User: The target is a DUF1311 domain-containing protein from Colwelliaceae.

Target sequence: MNNNCFSKYLWLSLLGFATAAMAKNTIEMCEANMETVAQVSHCLDGIKKNKDRELQTWVNNQTFILQELANNSGQSTSLNMFKRSQRNFIRYRENNCRWQYLVLAPDASAAIAYKKCYNTLTKYRIEELTQLNK

Starting binder sequence: EDFLEGMTAEELADAFRAYRDDNDDDDDDGDDEDLDAIENAVFRSLISLVANGDPDAWRLIDELFDDD

A model of the two together, with the target as the first chain:
């Protein structure tokens, strides 16, 4: 039985590098372009900085919209529930990514699993918020 | 966050313990949000040290976040 067919998939992913749509596949580009766990981790930190800023922008935008609604209607219920939704997203993201780290710890790749999870969930939340306002 | 990037695992752990000690009896107004944010930042910094091959970072994560 082959116990190491796994390496075949790694060299195939390198072939896909040249055709990647950079904005949509930045997380996977970190793994495709980097050779060490430390390099992948650093690449993912750069993605995190950008996605955290982008998320905050869209959260602020949605908050502004709902604040205007509250000012006009005299009711802040939707604003309050959005704030709670965002707080719950932050808590969910952390818990969901920590258990995936803990499954793989203490292996160094566990850190990569956490950071990929974090960036992926942040990306999905950004997409969610942007579709509400398009 | 850039400031935390230059710290060793033990320095991060010491800073977090000192923060918790300073806030243990001042009875902050139950704002779990601030403590959560600091805790998450420390956890992420230790995670980066694990990725860099720091042999102490895993042990310190287990010690600090064992929920006692």

Model: All structures and mutation effects here are inferred from computed models of the interface, not measured.

User: What is your best estimate: does mutating binder Ala51 to Thr strengthen, weaken or preserve binding?

Model: Weakens, by this estimate. Position 51 is in the binder's second helix, but neither version docks reliably, so contacts cannot explain the drop. The starting binder remains the template, the best design so far, on which each mutant is built.

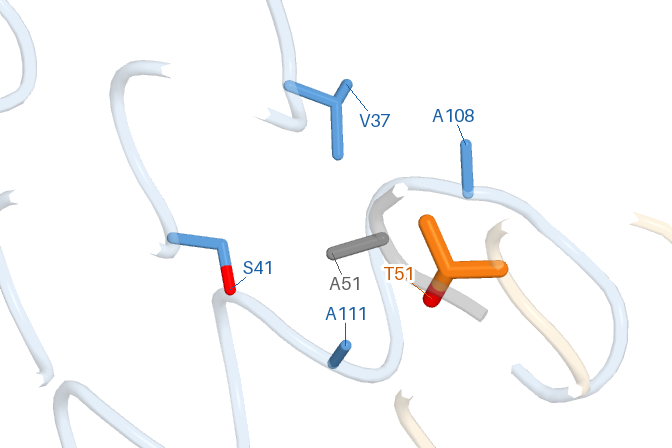
Ala51 to Thr, with the old side chain gray, the new one orange, and target Val37, Ser41, Ala108 and Ala111 blue. The close-ups each come from a single predicted structure, whose polar contacts are dashed; a bond that most other predictions lack is treated as absent in the text.

User: What would you expect Ala51 to Ile with Phe65 to Tyr to do to binding, if anything?

Model: Probably weaken it. Both side chains grow, one in helix 2 and one in a loop, and the binder's placement stays too uncertain to blame either.

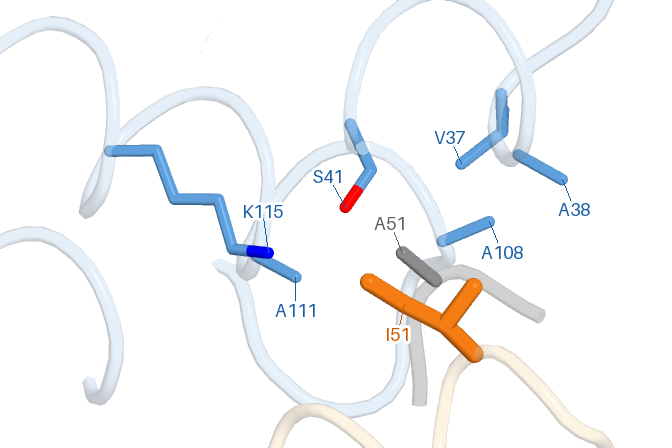
Ala51 to Ile, with target residues including Val37, Ser41 and Ala111.

User: Is the mutant with Phe43 to Tyr and Phe65 to Tyr a stronger binder than the template, or a weaker one?

Model: A weaker one, as predicted. It adds hydroxyls to rings in helix 2 and the loop, with no dependable pose to show what they meet.

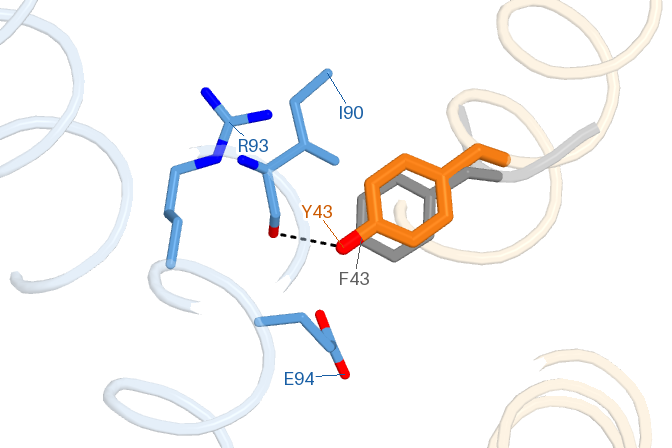
Phe43 to Tyr near target Ile90, Arg93 and Glu94, with the old binder laid onto the new pose.

User: Does Glu39 to Ile leave binding unchanged?

Model: Yes, predicted binding is about the same. Trading an acid for a hydrophobic side chain in helix 2 leaves the docking unresolved, and the template keeps Glu39.

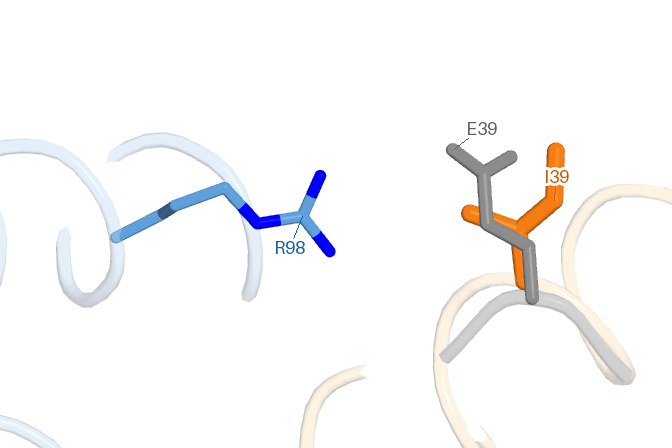
Glu39 to Ile beside target Arg98.

User: How do Glu1 to Tyr and Ile61 to Leu together affect binding?

Model: Neutral, as modelled. Unlike the template, this mutant has a definite pose: Leu61 in helix 3 rests against target Tyr101, while Tyr1, in a loop, makes no lasting contact. Neither mutation is kept.

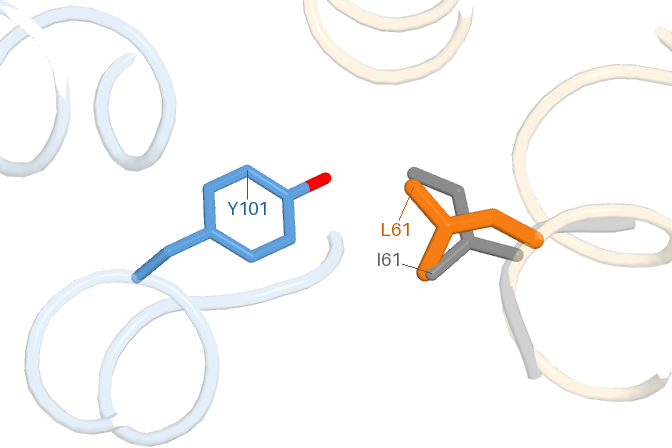
Ile61 to Leu beside target Tyr101.

User: By your estimate, does Ser48 to Lys strengthen, weaken or preserve binding?

Model: Weakens, by this estimate. A long, positive side chain replaces a small polar one in helix 2, but neither version is placed well enough to reveal the cause.

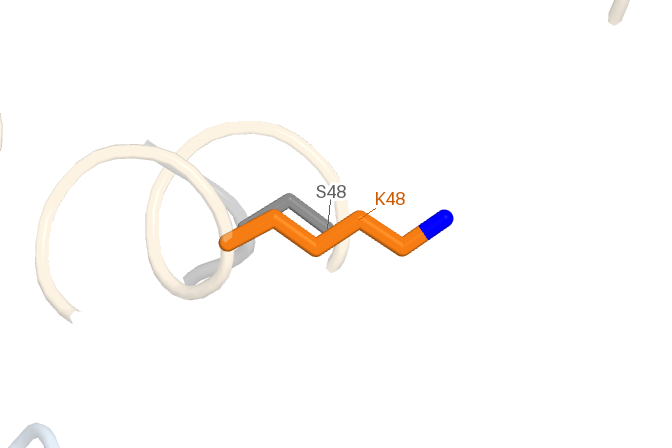
Ser48 to Lys, with the old binder laid onto the new pose and no target residue close enough to draw.

User: What would you expect Trp58 to Ile to do to binding?

Model: Probably strengthen it. The previously unsettled binder now docks, with Ile58 in helix 3 against target Pro106. The bulky tryptophan may have fitted poorly beside that target loop. This mutant becomes the template.

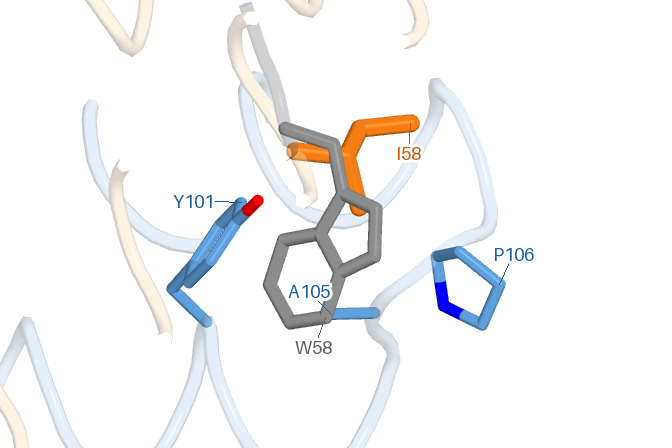
Trp58 to Ile, with target Tyr101, Ala105 and Pro106.

User: Which better describes the Asp36 to Glu mutant: a stronger binder than the template, or a weaker one?

Model: A stronger binder, by prediction. Asp36 in helix 2 already forms a salt bridge with target Arg91. Glutamate keeps it and also lies against the arginine, plausibly because its extra methylene gives more reach. Glu36 joins the template.

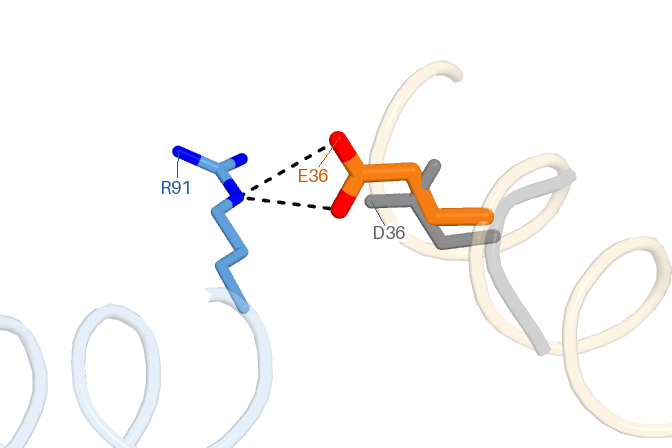
Asp36 to Glu beside target Arg91.

User: Does Glu36 to Asp with Ile61 to Ser leave binding unchanged?

Model: No, computed binding goes down. Asp36 retains the salt bridge to target Arg91 without the packing, and Ser61 hydrogen-bonds to target Tyr101 where isoleucine offered a hydrophobic surface. Binder Val50 also leaves target Ala111, and new contacts from binder Phe43, Arg44 and Asp62 apparently do not compensate. Undoing the previous gain probably contributes, so serine's share is unclear.

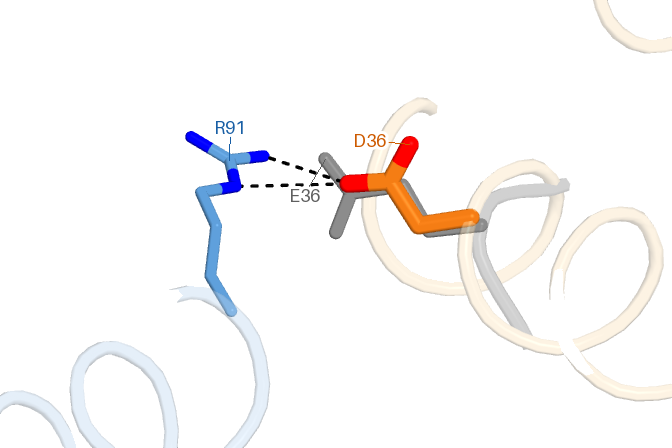
Glu36 to Asp beside target Arg91.

User: What is the effect of Ile61 to Val with Phe65 to Glu?

Model: Negative, as predicted. Val61 still meets target Tyr101, while position 65 goes from grazing target Arg98 to grazing target Leu102 and Ala105. The binder shifts, and its Glu36, Val50 and Ile58 lose their packing against target Arg91, Ala111 and Pro106, respectively. Either mutation could be responsible.

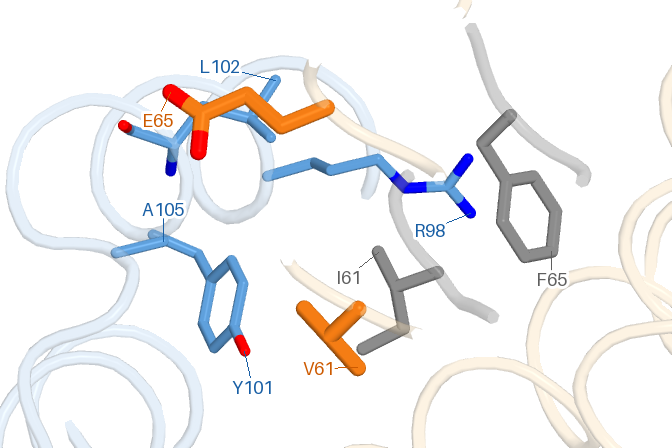
Ile61 to Val and Phe65 to Glu, with target Arg98, Tyr101, Leu102 and Ala105.

User: On the current template, does Ala51 to Thr strengthen, weaken or preserve binding?

Model: Weakens, by this estimate. Alanine only brushes target Val37, Ala38, Ser41 and Ala111, whereas threonine presses against Val37 and Ser41 and hydrogen-bonds to the latter. Binder Phe43 and Phe65 gain contacts too, but binder Glu36 loses its packing on target Arg91. The added contacts do not explain the drop; since every enlargement tried here fares worse, space may be tight.

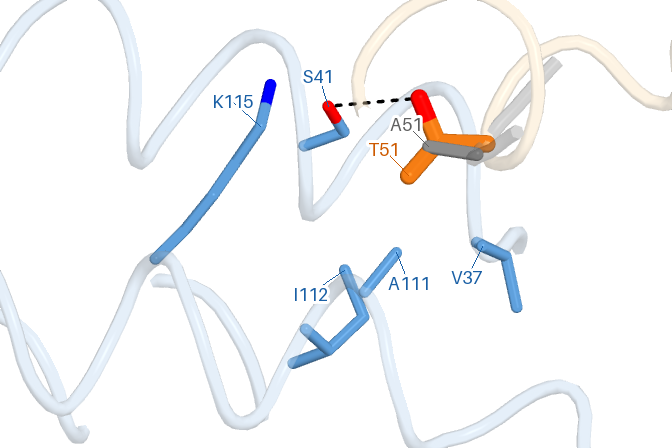
Ala51 to Thr, with target residues including Val37, Ser41 and Ala111.

User: What would you expect Ile58 to Ala to do to binding, if anything?

Model: Probably strengthen it. Alanine still sits against target Pro106, although binder Glu33 stops packing against target Arg87. The progression from tryptophan to isoleucine to alanine suggests that a small side chain lets helix 3 settle more easily beside the proline. Ala58 is carried forward.

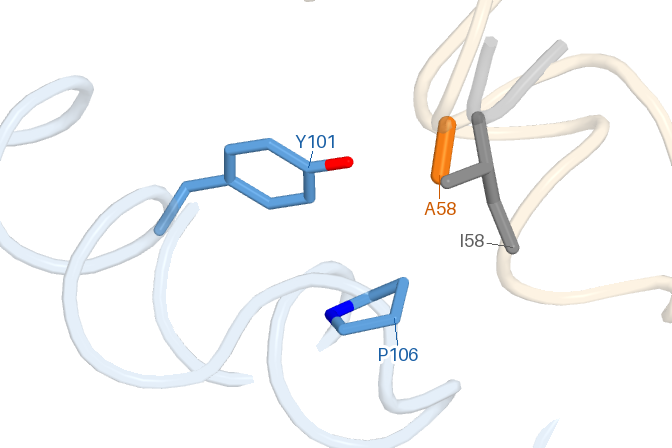
Ile58 to Ala, with target Tyr101 and Pro106.

User: Do Val50 to Pro and Asp62 to Glu make a stronger binder than the template, or a weaker one?

Model: A far weaker one, as modelled. In the template, Val50 rests on target Ala111 and Asp62, in helix 3, skims target Leu102; the mutant has no reliable pose. Proline lacks the backbone NH needed for helical hydrogen bonding, so disruption of helix 2 is the likelier cause, though neither mutation is tried alone.

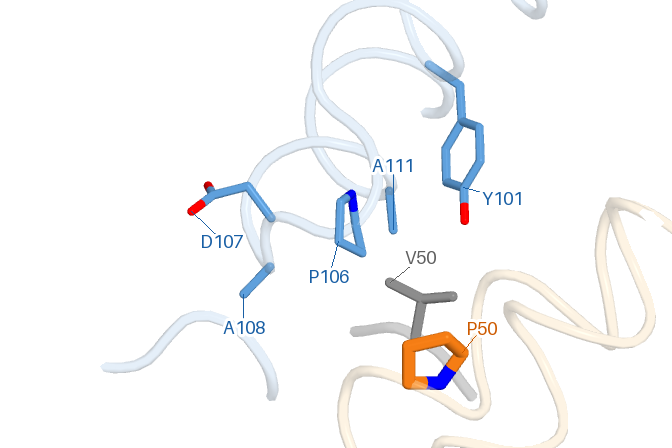
Val50 to Pro, with target residues including Tyr101, Pro106 and Ala111.

User: Does Arg44 to Leu leave binding unchanged?

Model: No, predicted binding goes down. Arg44 in helix 2 lies near the like charges of target Lys48 and Arg93, but it forms a salt bridge with target Glu94, hydrogen-bonds to target Tyr114 and leans on that ring and target Tyr118. Leucine reaches only Lys48. Binder Glu33, Glu39 and Phe43 gain contacts, while binder Val50 loses target Ala111. Relieving the repulsion seems not to repay what is lost.

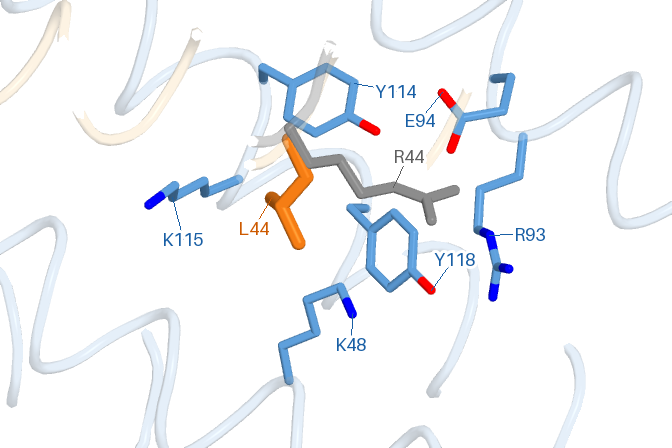
Arg44 to Leu, with target residues including Lys48, Glu94, Tyr114 and Tyr118.

User: What is the effect of Asp14 to Glu with Asp26 to Ser?

Model: Neutral, by prediction. Neither position 14 in helix 1 nor position 26 in a loop holds on to the target before or after. The template stays as it is.

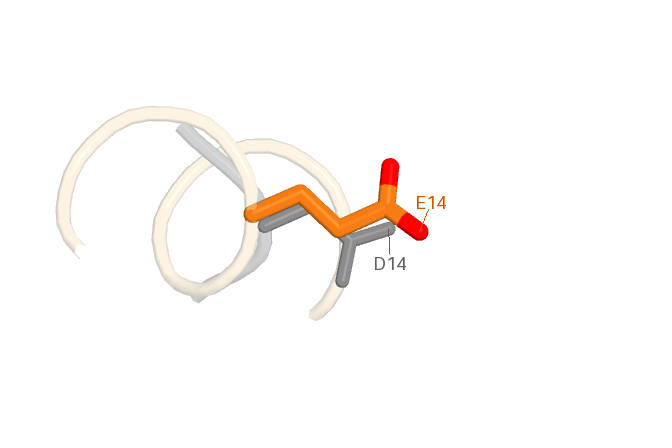
Asp14 to Glu, with no target residue close enough to draw.

User: Would you estimate that Asp24 to Ala with Arg44 to Tyr strengthens, weakens or preserves binding?

Model: Strengthens, by this estimate. Tyr44 gives up arginine's salt bridge but hydrogen-bonds to target Asp45 and nestles against target Asp45, Lys48, Tyr114 and Lys115. Binder Glu33 also regains its packing on target Arg87. A neutral ring with a hydroxyl may avoid repulsion while offering a breadth and polarity that leucine lacks. Loop position 24 has no stable contact either way, so Tyr44 is the likelier contributor, though it is not isolated. Both mutations enter the template.

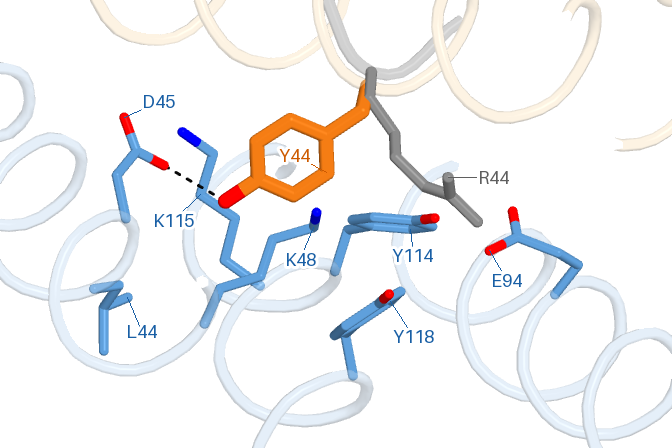
Arg44 to Tyr, with target residues including Asp45, Lys48, Glu94, Tyr114 and Lys115.

User: What would you expect Glu33 to Leu to do to binding?

Model: Probably nothing. Glu33 in helix 2 lies against target Arg87 and forms a salt bridge with it, whereas leucine finds no lasting partner. Binder Glu36 picks up packing on target Arg91, which may compensate, or the lost bridge may matter little. The template keeps Glu33.

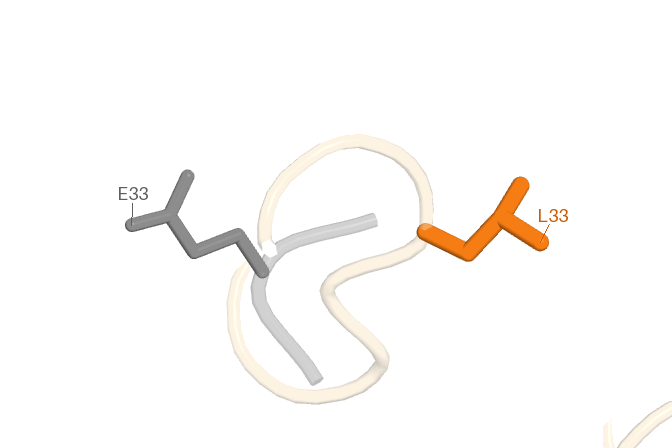
Glu33 to Leu, with the old binder laid onto the new pose and no target residue close enough to draw.

User: Is Asp26 to Ser alone a stronger binder than the template, or a weaker one?

Model: Neither; it is predicted to bind about equally. This loop position does not consistently touch the target with either side chain, and Asp26 stays.

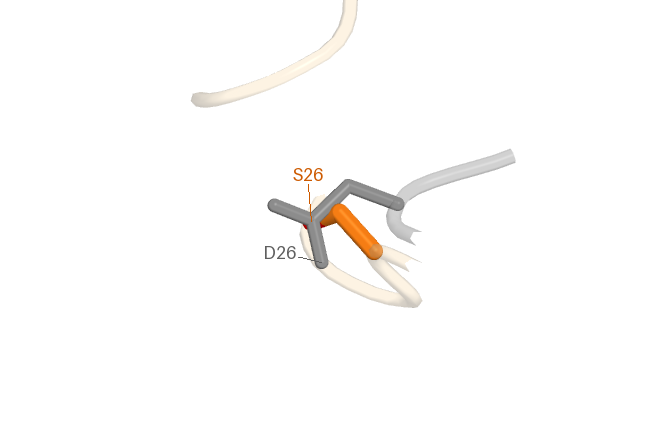
Asp26 to Ser, with no target residue near enough to show.

User: Do Asp66 to Pro and Asp67 to Val leave binding unchanged?

Model: No, computed binding goes up. Neither aspartate in the binder's tail engages the target steadily. Nor does Pro66, and Val67 just grazes target Leu102, while binder Glu36 gains packing on target Arg91. A stiffer, less charged tail may help, but the contacts explain little and the two effects cannot be separated. Both mutations are kept.

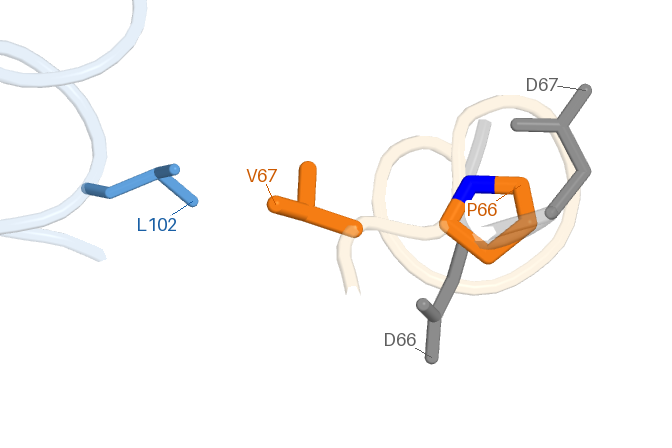
Asp66 to Pro and Asp67 to Val near target Leu102, with the old binder laid onto the new pose.

User: Which design is best overall?

Model: The current template, which is predicted to bind far better than the start and has a confidently modelled interface. It carries Asp24 to Ala, Asp36 to Glu, Arg44 to Tyr, Trp58 to Ala, Asp66 to Pro and Asp67 to Val.

Final binder sequence: EDFLEGMTAEELADAFRAYRDDNADDDDDGDDEDLEAIENAVFYSLISLVANGDPDAARLIDELFPVD

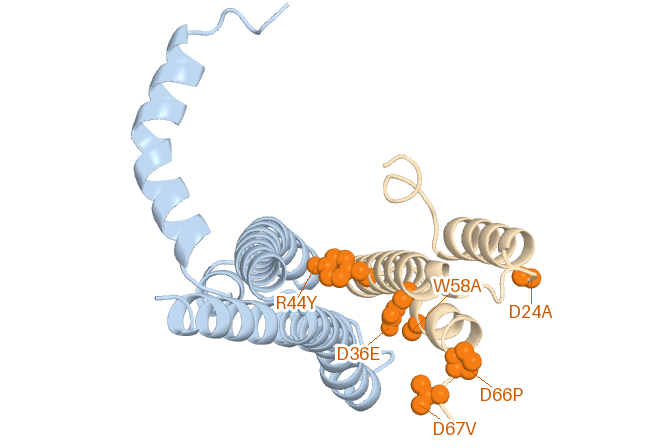
The final complex, with the target pale blue, the binder pale orange and side chains that differ from the start as orange spheres.

User: What does this target want from a binder?

Model: The predictions favor an interface carried mainly by helix 2. At one end, binder Glu36 pairs with target Arg91 and does better than aspartate, while binder Glu33 pairs with target Arg87 but appears replaceable. Binder Asn40 and Ser48 supply hydrogen bonds to target Arg98 and Lys115, respectively. Position 44 seems best served by a neutral, polar aromatic that reaches target Asp45 and fits beside target Lys48 and Tyr114.

Hydrophobic side chains complete the surface: binder Phe43 against target Arg98 and Tyr114, binder Ile47 among target Tyr101, Ala111, Tyr114 and Lys115, and binder Val50 on target Ala111. In helix 3, the predictions favor a small residue at 58 beside target Pro106 and a full-sized aliphatic one such as isoleucine at 61 on target Tyr101.

They argue against bulk at binder position 58, threonine at 51, leucine at 44 and, in the uncertainly docked starting binder, lysine at 48. Proline at 50, isoleucine at 51 and smaller residues at 61 also look unfavorable, though each appears only alongside another mutation.